Target, an ABM domain-containing protein from Spirochaetota: MYVIIVDIIVKDGFEDRYRDAVMIHARTCLSLEESCLRFDVLQAPGDARRFTLCEAYPDEATFMNVHRKTAHFERYLETTTAWVQSKDARTFTRLYPED

Starting nanobody, numbered sequentially along its chain: QVQLQESGGGLVQAGGSLRLSCAAAGRTDSILMMGWFRQAPGKEREFVGTMFFRSGSTYYADSVKGRFIISRDNAKNTVYLQMNSLKPEDTAVYYCAAFDLDTLTGTYYDYWGQGTQVTVSS

Here is the predicted structure of the unmutated complex.
Amino acid sequence: MYVIIVDIIVKDGFEDRYRDAVMIHARTCLSLEESCLRFDVLQAPGDARRFTLCEAYPDEATFMNVHRKTAHFERYLETTTAWVQSKDARTFTRLYPED
Amino acid sequence: QVQLQESGGGLVQAGGSLRLSCAAAGRTDSILMMGWFRQAPGKEREFVGTMFFRSGSTYYADSVKGRFIISRDNAKNTVYLQMNSLKPEDTAVYYCAAFDLDTLTGTYYDYWGQGTQVTVSS
Repeated sequence: MYVIIVDIIVKDGFEDRYRDAVMIHARTCLSLEESCLRFDVLQAPGDARRFTLCEAYPDEATFMNVHRKTAHFERYLETTTAWVQSKDARTFTRLYPED
Repeated sequence: QVQLQESGGGLVQAGGSLRLSCAAAGRTDSILMMGWFRQAPGKEREFVGTMFFRSGSTYYADSVKGRFIISRDNAKNTVYLQMNSLKPEDTAVYYCAAFDLDTLTGTYYDYWGQGTQVTVSS
């Protein structure tokens, strides 16, 4: 199982817009991508600008060649890129639970 | 695998115009978007604008909206920044950046140019 943890800080004043857009994106991924196995949207309780996404896919090739190449991934980028101050993504192999 | 080279910087009077170019070389087939950033002395690098290659949609920072226009040569992997009605506060090093679908660096822009200086005199 391939896991992606994405830390995002939005620009001041875009917290609500980003939250709404990323929640739509998460629902779209889970609905339209058979291989999107998890998509959690988390917001820091003490910092409305700070979000963390936890996503899971069968493997890296599926993430890179299917998920990132969907029309809704491009729409999410078009909607949100100008609102984001920073993004940092880290990738993992899930060791437990096993697949 | 992608090299970006900016050109077209220089000295221009306030109210003038300048066009920057960013040429992409290497494996460019999977570039989804290219954008422009700038950094003035003693300031953080700031977003100027970006263009998405499939839709042609452009997005700009409020400080440059209506004055700057991003365009692309469809026959080349070159993106332009047309800067009109320039102000002294537009003085900065301008950077080109690219988001590549086949590269994962963890950030939105995977490749960066070396920068080109724009100086707007009063």

All structures and changes in binding described here are computed predictions, not measurements.

## Round 1: position 33

With phenylalanine in place of Met33 in CDR1, the nanobody is predicted to bind the target better. The methionine only grazes the target's Thr81, and the ring grazes its Leu77 instead. The binder's Ser57 also gains a hydrogen bond and packing with the target's Glu78, so the benefit may be indirect. Phe33 is carried forward.

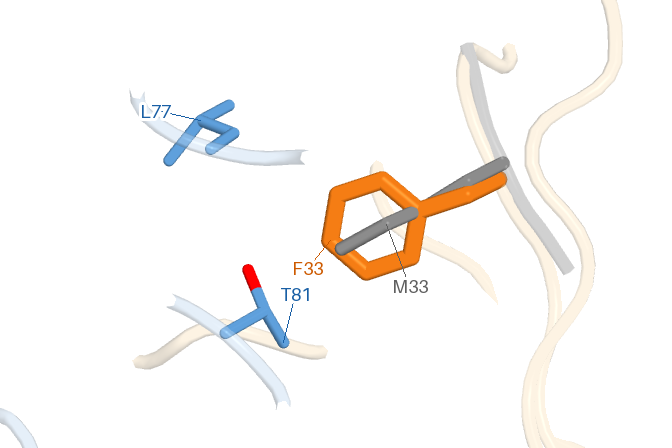
Phenylalanine in place of Met33 near the target's Leu77 and Thr81, with the old side chain gray, the new one orange and target residues blue. These views use one predicted model apiece and draw its polar contacts as dashes; the text goes by what most predictions agree on, which may be fewer bonds.

## Round 2: position 100

Proline in place of Asp100 in CDR3 likely makes the nanobody a far looser binder than the running best. Asp100 makes a backbone hydrogen bond to the target's Arg68, whereas the variant cannot be placed reliably on the target. Proline restricts the backbone and may distort this part of the loop. Asp100 stays.

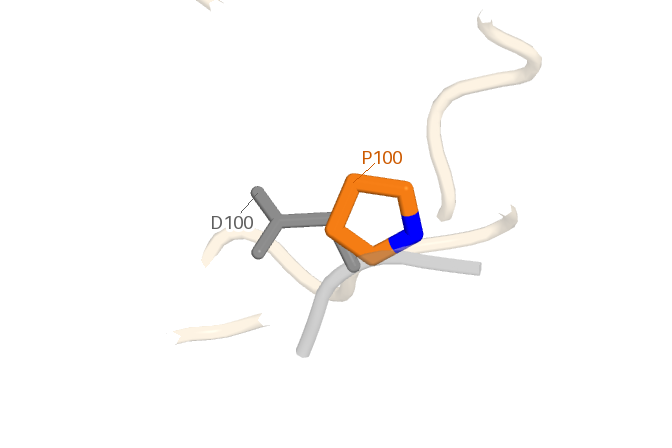
Proline in place of Asp100, laid onto the earlier pose, with no target residue close enough to draw.

## Round 3: position 102

When introduced into CDR3, phenylalanine in place of Asp102 severely impairs predicted binding. The aspartate forms a salt bridge with the target's Lys69, and the variant has no dependable pose. An uncharged ring cannot replace that pairing, which probably explains the loss. Asp102 is kept.

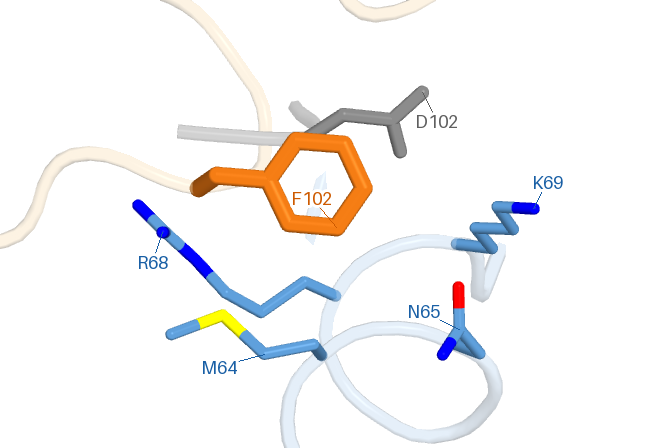
Phenylalanine in place of Asp102, with the target's Met64, Asn65, Arg68 and Lys69.

## Round 4: positions 104 and 108

With methionine in place of Leu104 and arginine in place of Tyr108, both in CDR3, the modelled interaction loses much of its strength. Leu104 rests against the target's Phe63 and Met64, and Tyr108 against its Thr81, Val84 and Lys87. The variant's placement is uncertain. A positive charge may sit poorly beside that valine and lysine, but the methionine could also be responsible. Neither is kept.

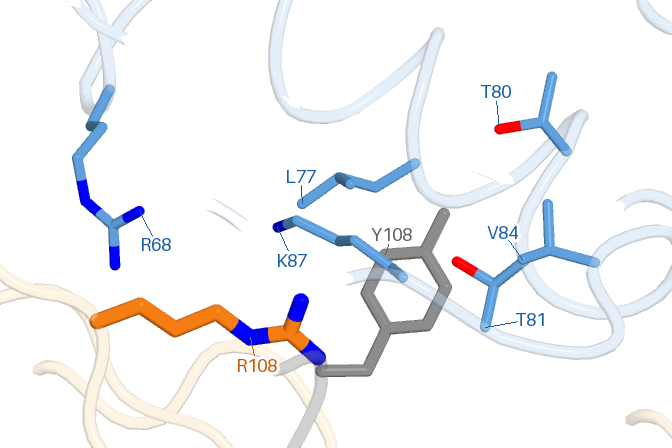
Arginine in place of Tyr108, laid onto the earlier pose, with target residues including Thr81, Val84 and Lys87.

## Round 5: positions 59 and 101

The variant with lysine in place of Tyr59 in CDR2 and phenylalanine in place of Leu101 in CDR3 is predicted to bind far worse. Tyr59 lies against the target's Glu78 and hydrogen-bonds to its backbone. Leu101 fits against the target's Arg68 and Lys69, with a backbone hydrogen bond to the arginine. No reliable pose emerges, so losing one ring and crowding in another are both possible causes. Both are dropped.

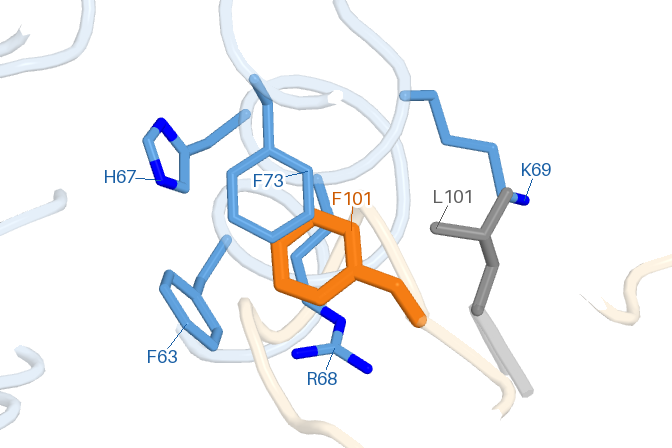
Phenylalanine in place of Leu101, laid onto the earlier pose, with target residues including Arg68, Lys69 and Phe73.

## Round 6: position 106

Tyrosine in place of Gly106 in CDR3 likely loosens binding a great deal. The main-chain hydrogen bond between this position and Ala89, on a target strand, survives. However, the binder's Leu104 loses contact with the target's Phe63, suggesting that the added bulk displaces the nearby loop. Gly106 remains.

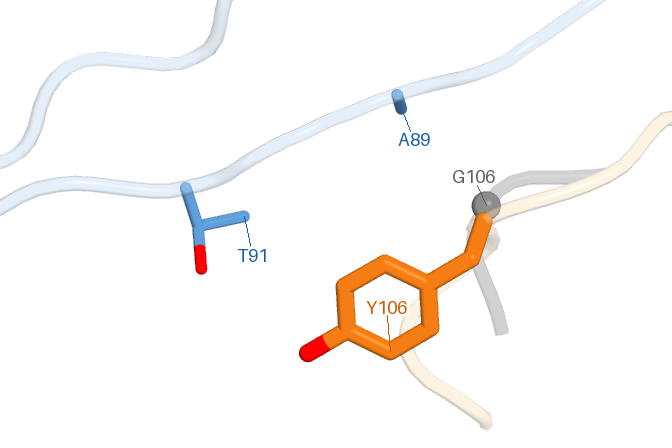
Tyrosine in place of Gly106, with the target's Ala89 and Thr91.

## Round 7: position 54

Tyrosine in place of Arg54 in CDR2 greatly impairs predicted binding. The arginine lies along Glu74, on a target helix, and forms a salt bridge with it. The variant finds no convincing position on the target, plausibly because tyrosine cannot supply the positive charge. Arg54 is retained.

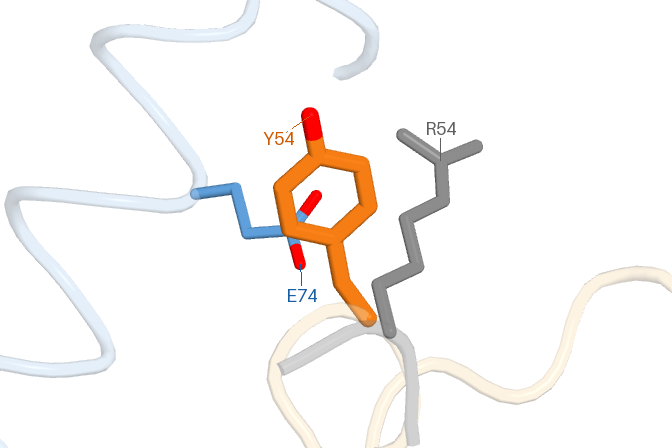
Tyrosine in place of Arg54, laid onto the earlier pose, with the target's Glu74.

## Round 8: positions 32 and 52

With tyrosine in place of Leu32 in CDR1 and histidine in place of Phe52 in CDR2, the computed interaction is far weaker than that of the running best. Leu32 touches the target's Glu74, while Phe52 covers its Leu77 and Glu78. The variant has no trustworthy pose. Histidine is smaller and more polar than phenylalanine and may cover the leucine poorly, though the tyrosine's share is unknown. Neither is adopted.

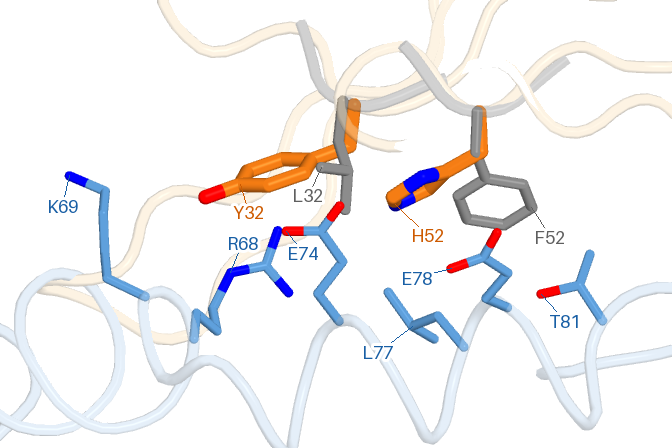
Tyrosine in place of Leu32 and histidine in place of Phe52, laid onto the earlier pose, with target residues including Glu74, Leu77 and Glu78.

## Round 9: positions 33 and 52

The variant with tyrosine in place of Phe33 and histidine in place of Phe52 is expected to bind far worse. Phe33 only brushes the target's Leu77, whereas Phe52 sits firmly on Leu77 and Glu78. Again the placement is unreliable. Histidine is common to this round and the previous one, which makes it the likelier cause without isolating it. Both phenylalanines stay.

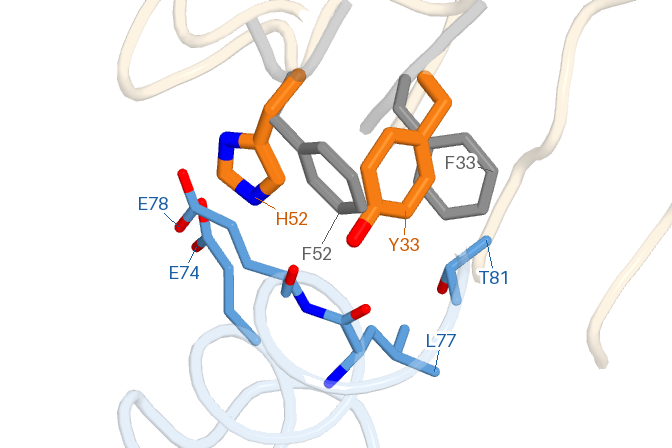
Tyrosine in place of Phe33 and histidine in place of Phe52, laid onto the earlier pose, with the target's Glu74, Leu77, Glu78 and Thr81.

## Round 10: positions 30 and 104

Glycine in place of Ser30 in CDR1, together with phenylalanine in place of Leu104, likely makes the nanobody a tighter binder. Position 30 has no lasting target contact with either residue. Phe104 keeps the leucine's contacts with the target's Phe63 and Met64 and also reaches its Ala89 and Thr91. A broad ring bridging helix and strand is a reasonable explanation, although an indirect effect of the glycine cannot be excluded. Both enter the running best.

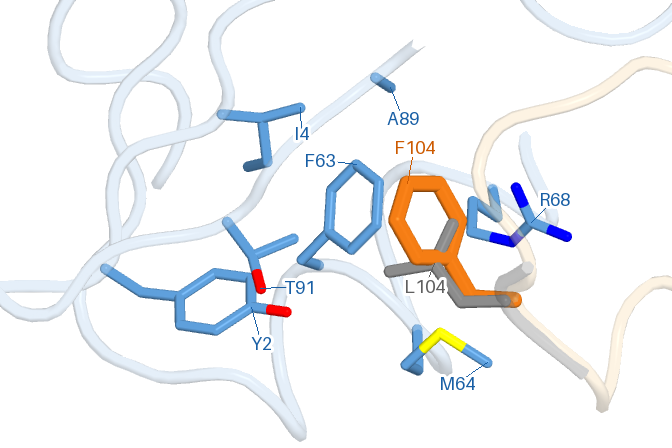
Phenylalanine in place of Leu104, with target residues including Phe63, Met64, Ala89 and Thr91.

## Round 11: position 59

When introduced alone, arginine in place of Tyr59 sharply impairs predicted binding. The tyrosine's packing against the target's Glu78 gives way to a hydrogen bond to that residue's backbone, and no salt bridge forms. As the lysine in round 5 also hints, a ring seems to serve better here than a flexible positive side chain, despite the nearby acid. Tyr59 stays.

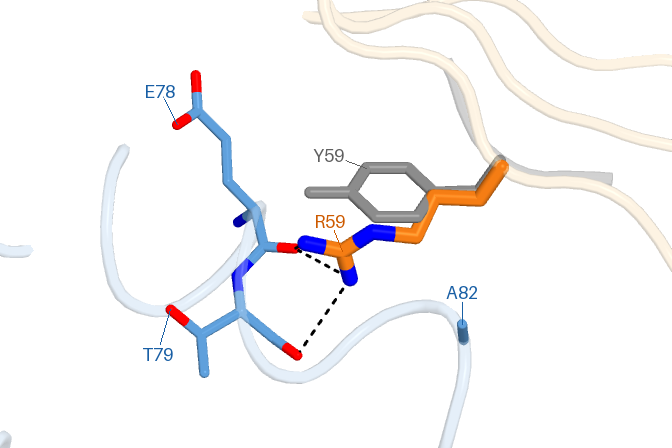
Arginine in place of Tyr59, with the target's Glu78, Thr79 and Ala82.

## Round 12: position 52

With valine in place of Phe52, the modelled interaction loses a great deal of strength. Valine still touches the target's Glu78 but no longer reaches its Leu77. The binder's Ser55 and Ser57 lose their hydrogen bonds to Glu78, and its Tyr59 shifts from Glu78 to the target's Ala82. New contacts from the binder's Leu32 to the target's Leu77, and from Phe104 to the target's Arg68, do not compensate. Taken with the histidine variants, this suggests that a large nonpolar ring seats CDR2 on the helix. Phe52 is kept.

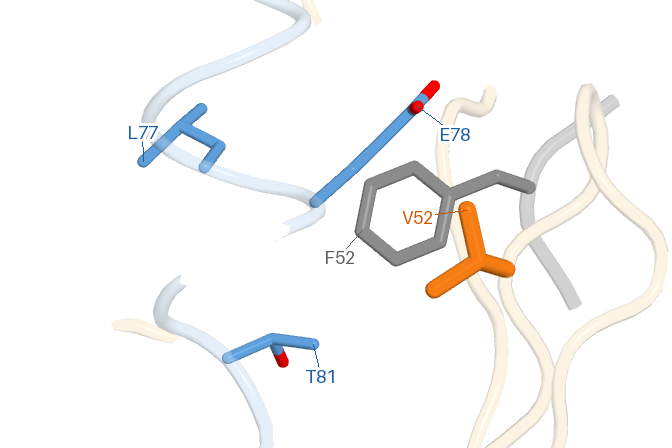
Valine in place of Phe52, with the target's Leu77, Glu78 and Thr81.

## Round 13: positions 99 and 106

The variant with tyrosine in place of Phe99 and histidine in place of Gly106, both in CDR3, is predicted to bind far worse. Phe99 nestles against the target's Phe73 and Leu77, while Tyr99 gives up Phe73 and hydrogen-bonds to the target's Arg68. His106 keeps the main-chain bond to the target's Ala89 and adds a bond to that residue's backbone, and the binder's Phe104 gains contact with Arg68. Lost aromatic packing or bulk at 106 may outweigh these additions. Neither replacement is kept.

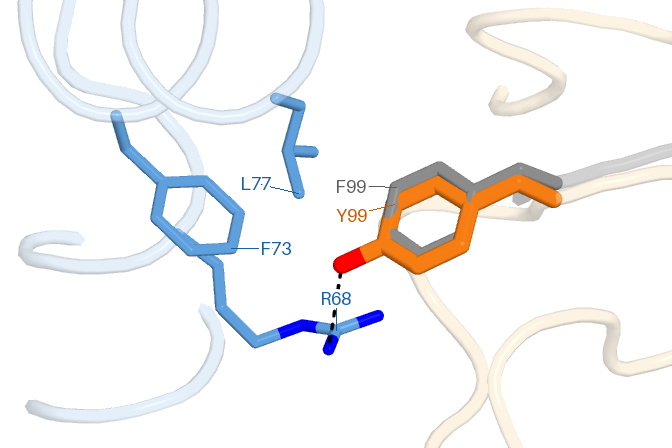
Tyrosine in place of Phe99, with the target's Arg68, Phe73 and Leu77.

## Round 14: position 107

Lysine in place of Thr107 in CDR3 likely tightens binding relative to the running best. The threonine only skims the target's Lys87, whereas the lysine lies against its Asp88 and forms a salt bridge. The binder's Phe33, Phe47 and Thr50 also gain packing with the target's Leu77, Ala82 and Thr81, respectively. Pairing with a previously unused acid is the probable source of the gain. Lys107 is carried forward.

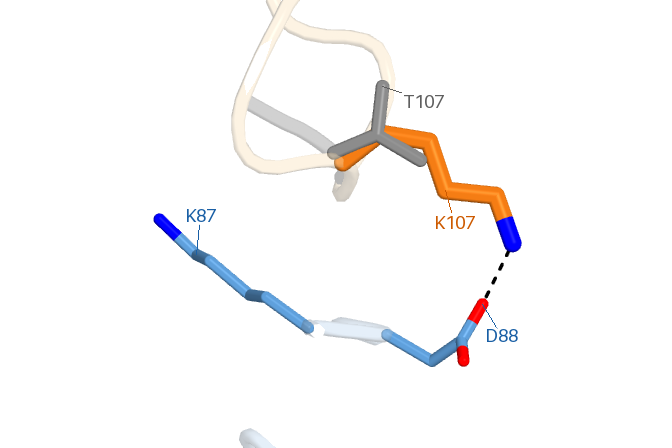
Lysine in place of Thr107, with the target's Lys87 and Asp88.

## Round 15: position 107

Arginine in place of Lys107 impairs predicted binding. It keeps the charge but loses the salt bridge, making only glancing contact with the target's Lys87 and Asp88. The binder's Thr50 and Tyr59 come away from the target's Thr81, and its Tyr108 trades a hydrogen bond to the target's Leu77 backbone for one to Thr80. The shape of the charged group apparently matters as well as its sign. Lys107 stays.

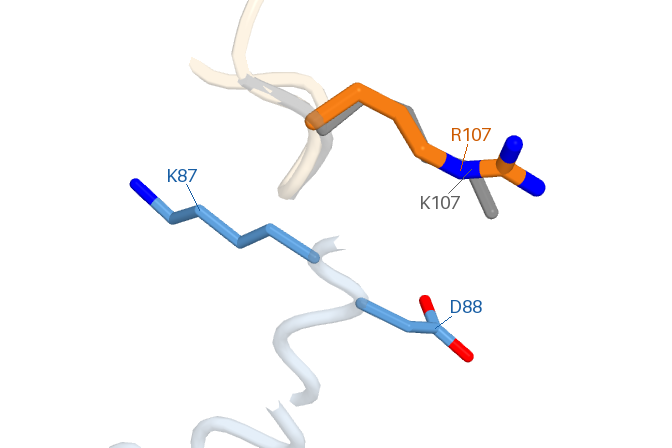
Arginine in place of Lys107, with the target's Lys87 and Asp88.

## Round 16: positions 33 and 108

With aspartate in place of Phe33 and leucine in place of Tyr108, the computed interaction gains strength over the running best. Phe33 touches the target's Leu77, while Asp33 has no persistent target contact. Tyr108 spans the target's Leu77, Thr81, Val84 and Lys87 and hydrogen-bonds to the backbone of Leu77 and Thr81, but Leu108 keeps only the contact with Val84.

Elsewhere, the binder's Leu101 gains the target's Phe73, and its Tyr109 settles on Thr81 as Thr50, Phe52 and Tyr59 leave it. The contacts do not readily explain the improvement, and neither replacement can be credited alone. Both are carried forward.

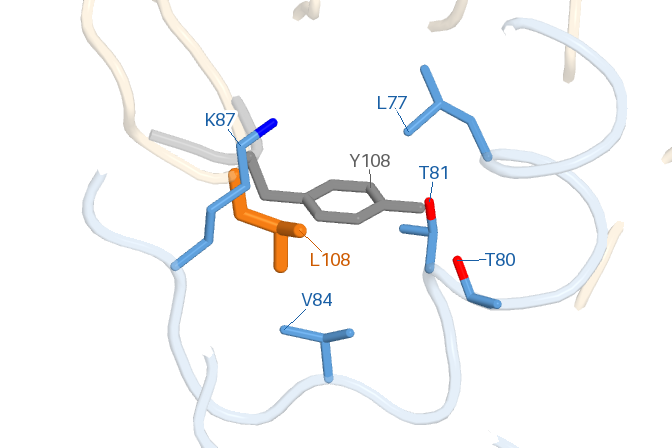
Leucine in place of Tyr108, with the target's Leu77, Thr80, Thr81, Val84 and Lys87.

## Round 17: positions 54 and 108

The variant with tyrosine in place of Arg54 and phenylalanine in place of Leu108 is predicted to bind worse. Tyr54 loses the salt bridge to the target's Glu74 and scarcely reaches that residue. Phe108 keeps the target's Val84 and adds Thr81, which the binder's Phe47 now also touches. Since Tyr54 alone lowers predicted binding in round 7, the missing charge is the likelier cause, and the effect of Phe108 remains open. Neither is kept.

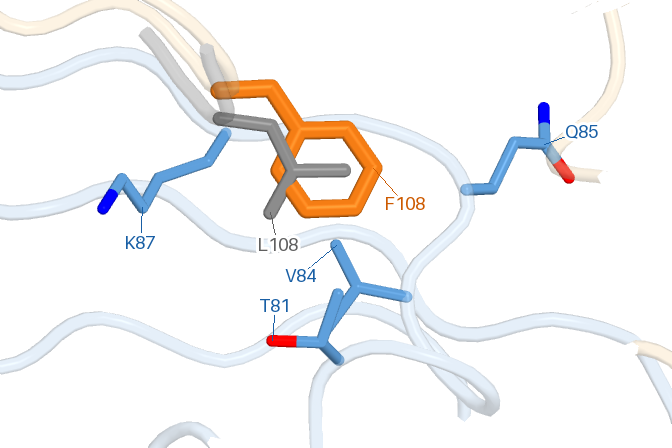
Phenylalanine in place of Leu108, with the target's Thr81, Val84, Gln85 and Lys87.

## Round 18: positions 57 and 106

Phenylalanine in place of Ser57 in CDR2, with asparagine in place of Gly106, likely makes the nanobody a far looser binder. Ser57 has only slight contact with the target's Glu78 at this stage, and Gly106 makes its main-chain bond to the target's Ala89. The variant cannot be positioned with confidence. The result fits a preference for glycine at 106, though the ring at 57 may contribute. Both are dropped.

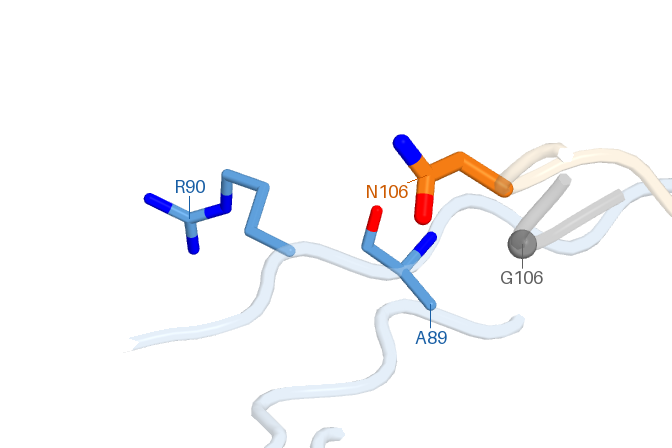
Asparagine in place of Gly106, with the target's Ala89 and Arg90.

## The final design

The best design comes from round 16 and differs from the start by Gly30, Asp33, Phe104, Lys107 and Leu108. It is predicted to bind far better than the starting nanobody, with a confidently modelled interface.

Final sequence: QVQLQESGGGLVQAGGSLRLSCAAAGRTDGILDMGWFRQAPGKEREFVGTMFFRSGSTYYADSVKGRFIISRDNAKNTVYLQMNSLKPEDTAVYYCAAFDLDTFTGKLYDYWGQGTQVTVSS

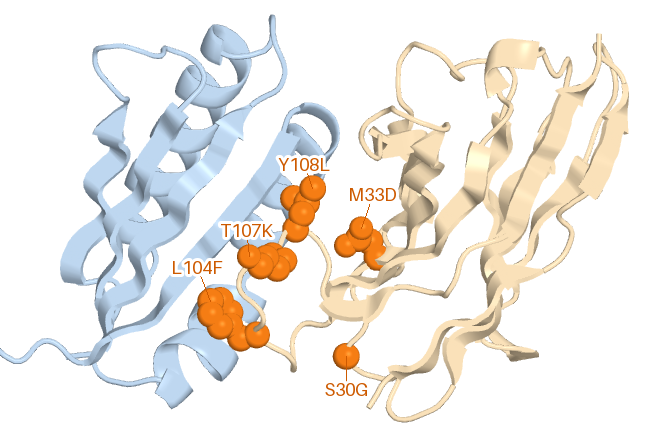
The final complex, with the target pale blue, the binder pale orange and side chains that differ from the start as orange spheres.

## What the target wants

On the target's helices, the predictions favor nonpolar rings flanked by matched charges. The binder's Phe52 covers the target's Leu77 and Glu78, with Tyr59 and Ser55 also engaging Glu78, and its Phe99 meets the target's Phe73 and Leu77. Position 54 needs a positive side chain for the target's Glu74, and position 102 a negative one for its Lys69. The binder's backbone at 100, 101 and 103 holds the target's Arg68.

Toward the strands, the predictions favor glycine at binder position 106 against the target's Ala89, and lysine at 107 for its Asp88. Phenylalanine at 104, spanning the target's Phe63, Met64, Ala89 and Thr91, and leucine at 108, on its Val84, also appear suitable, though each arrives with a second replacement. Position 33 need not touch the target.

The predictions argue against proline at 100, a side chain at 106, a smaller residue at 52, arginine at 59 or 107, and aromatic replacements for the charges at 54 and 102. Added contacts alone are a poor guide, since several variants gain them while losing predicted affinity.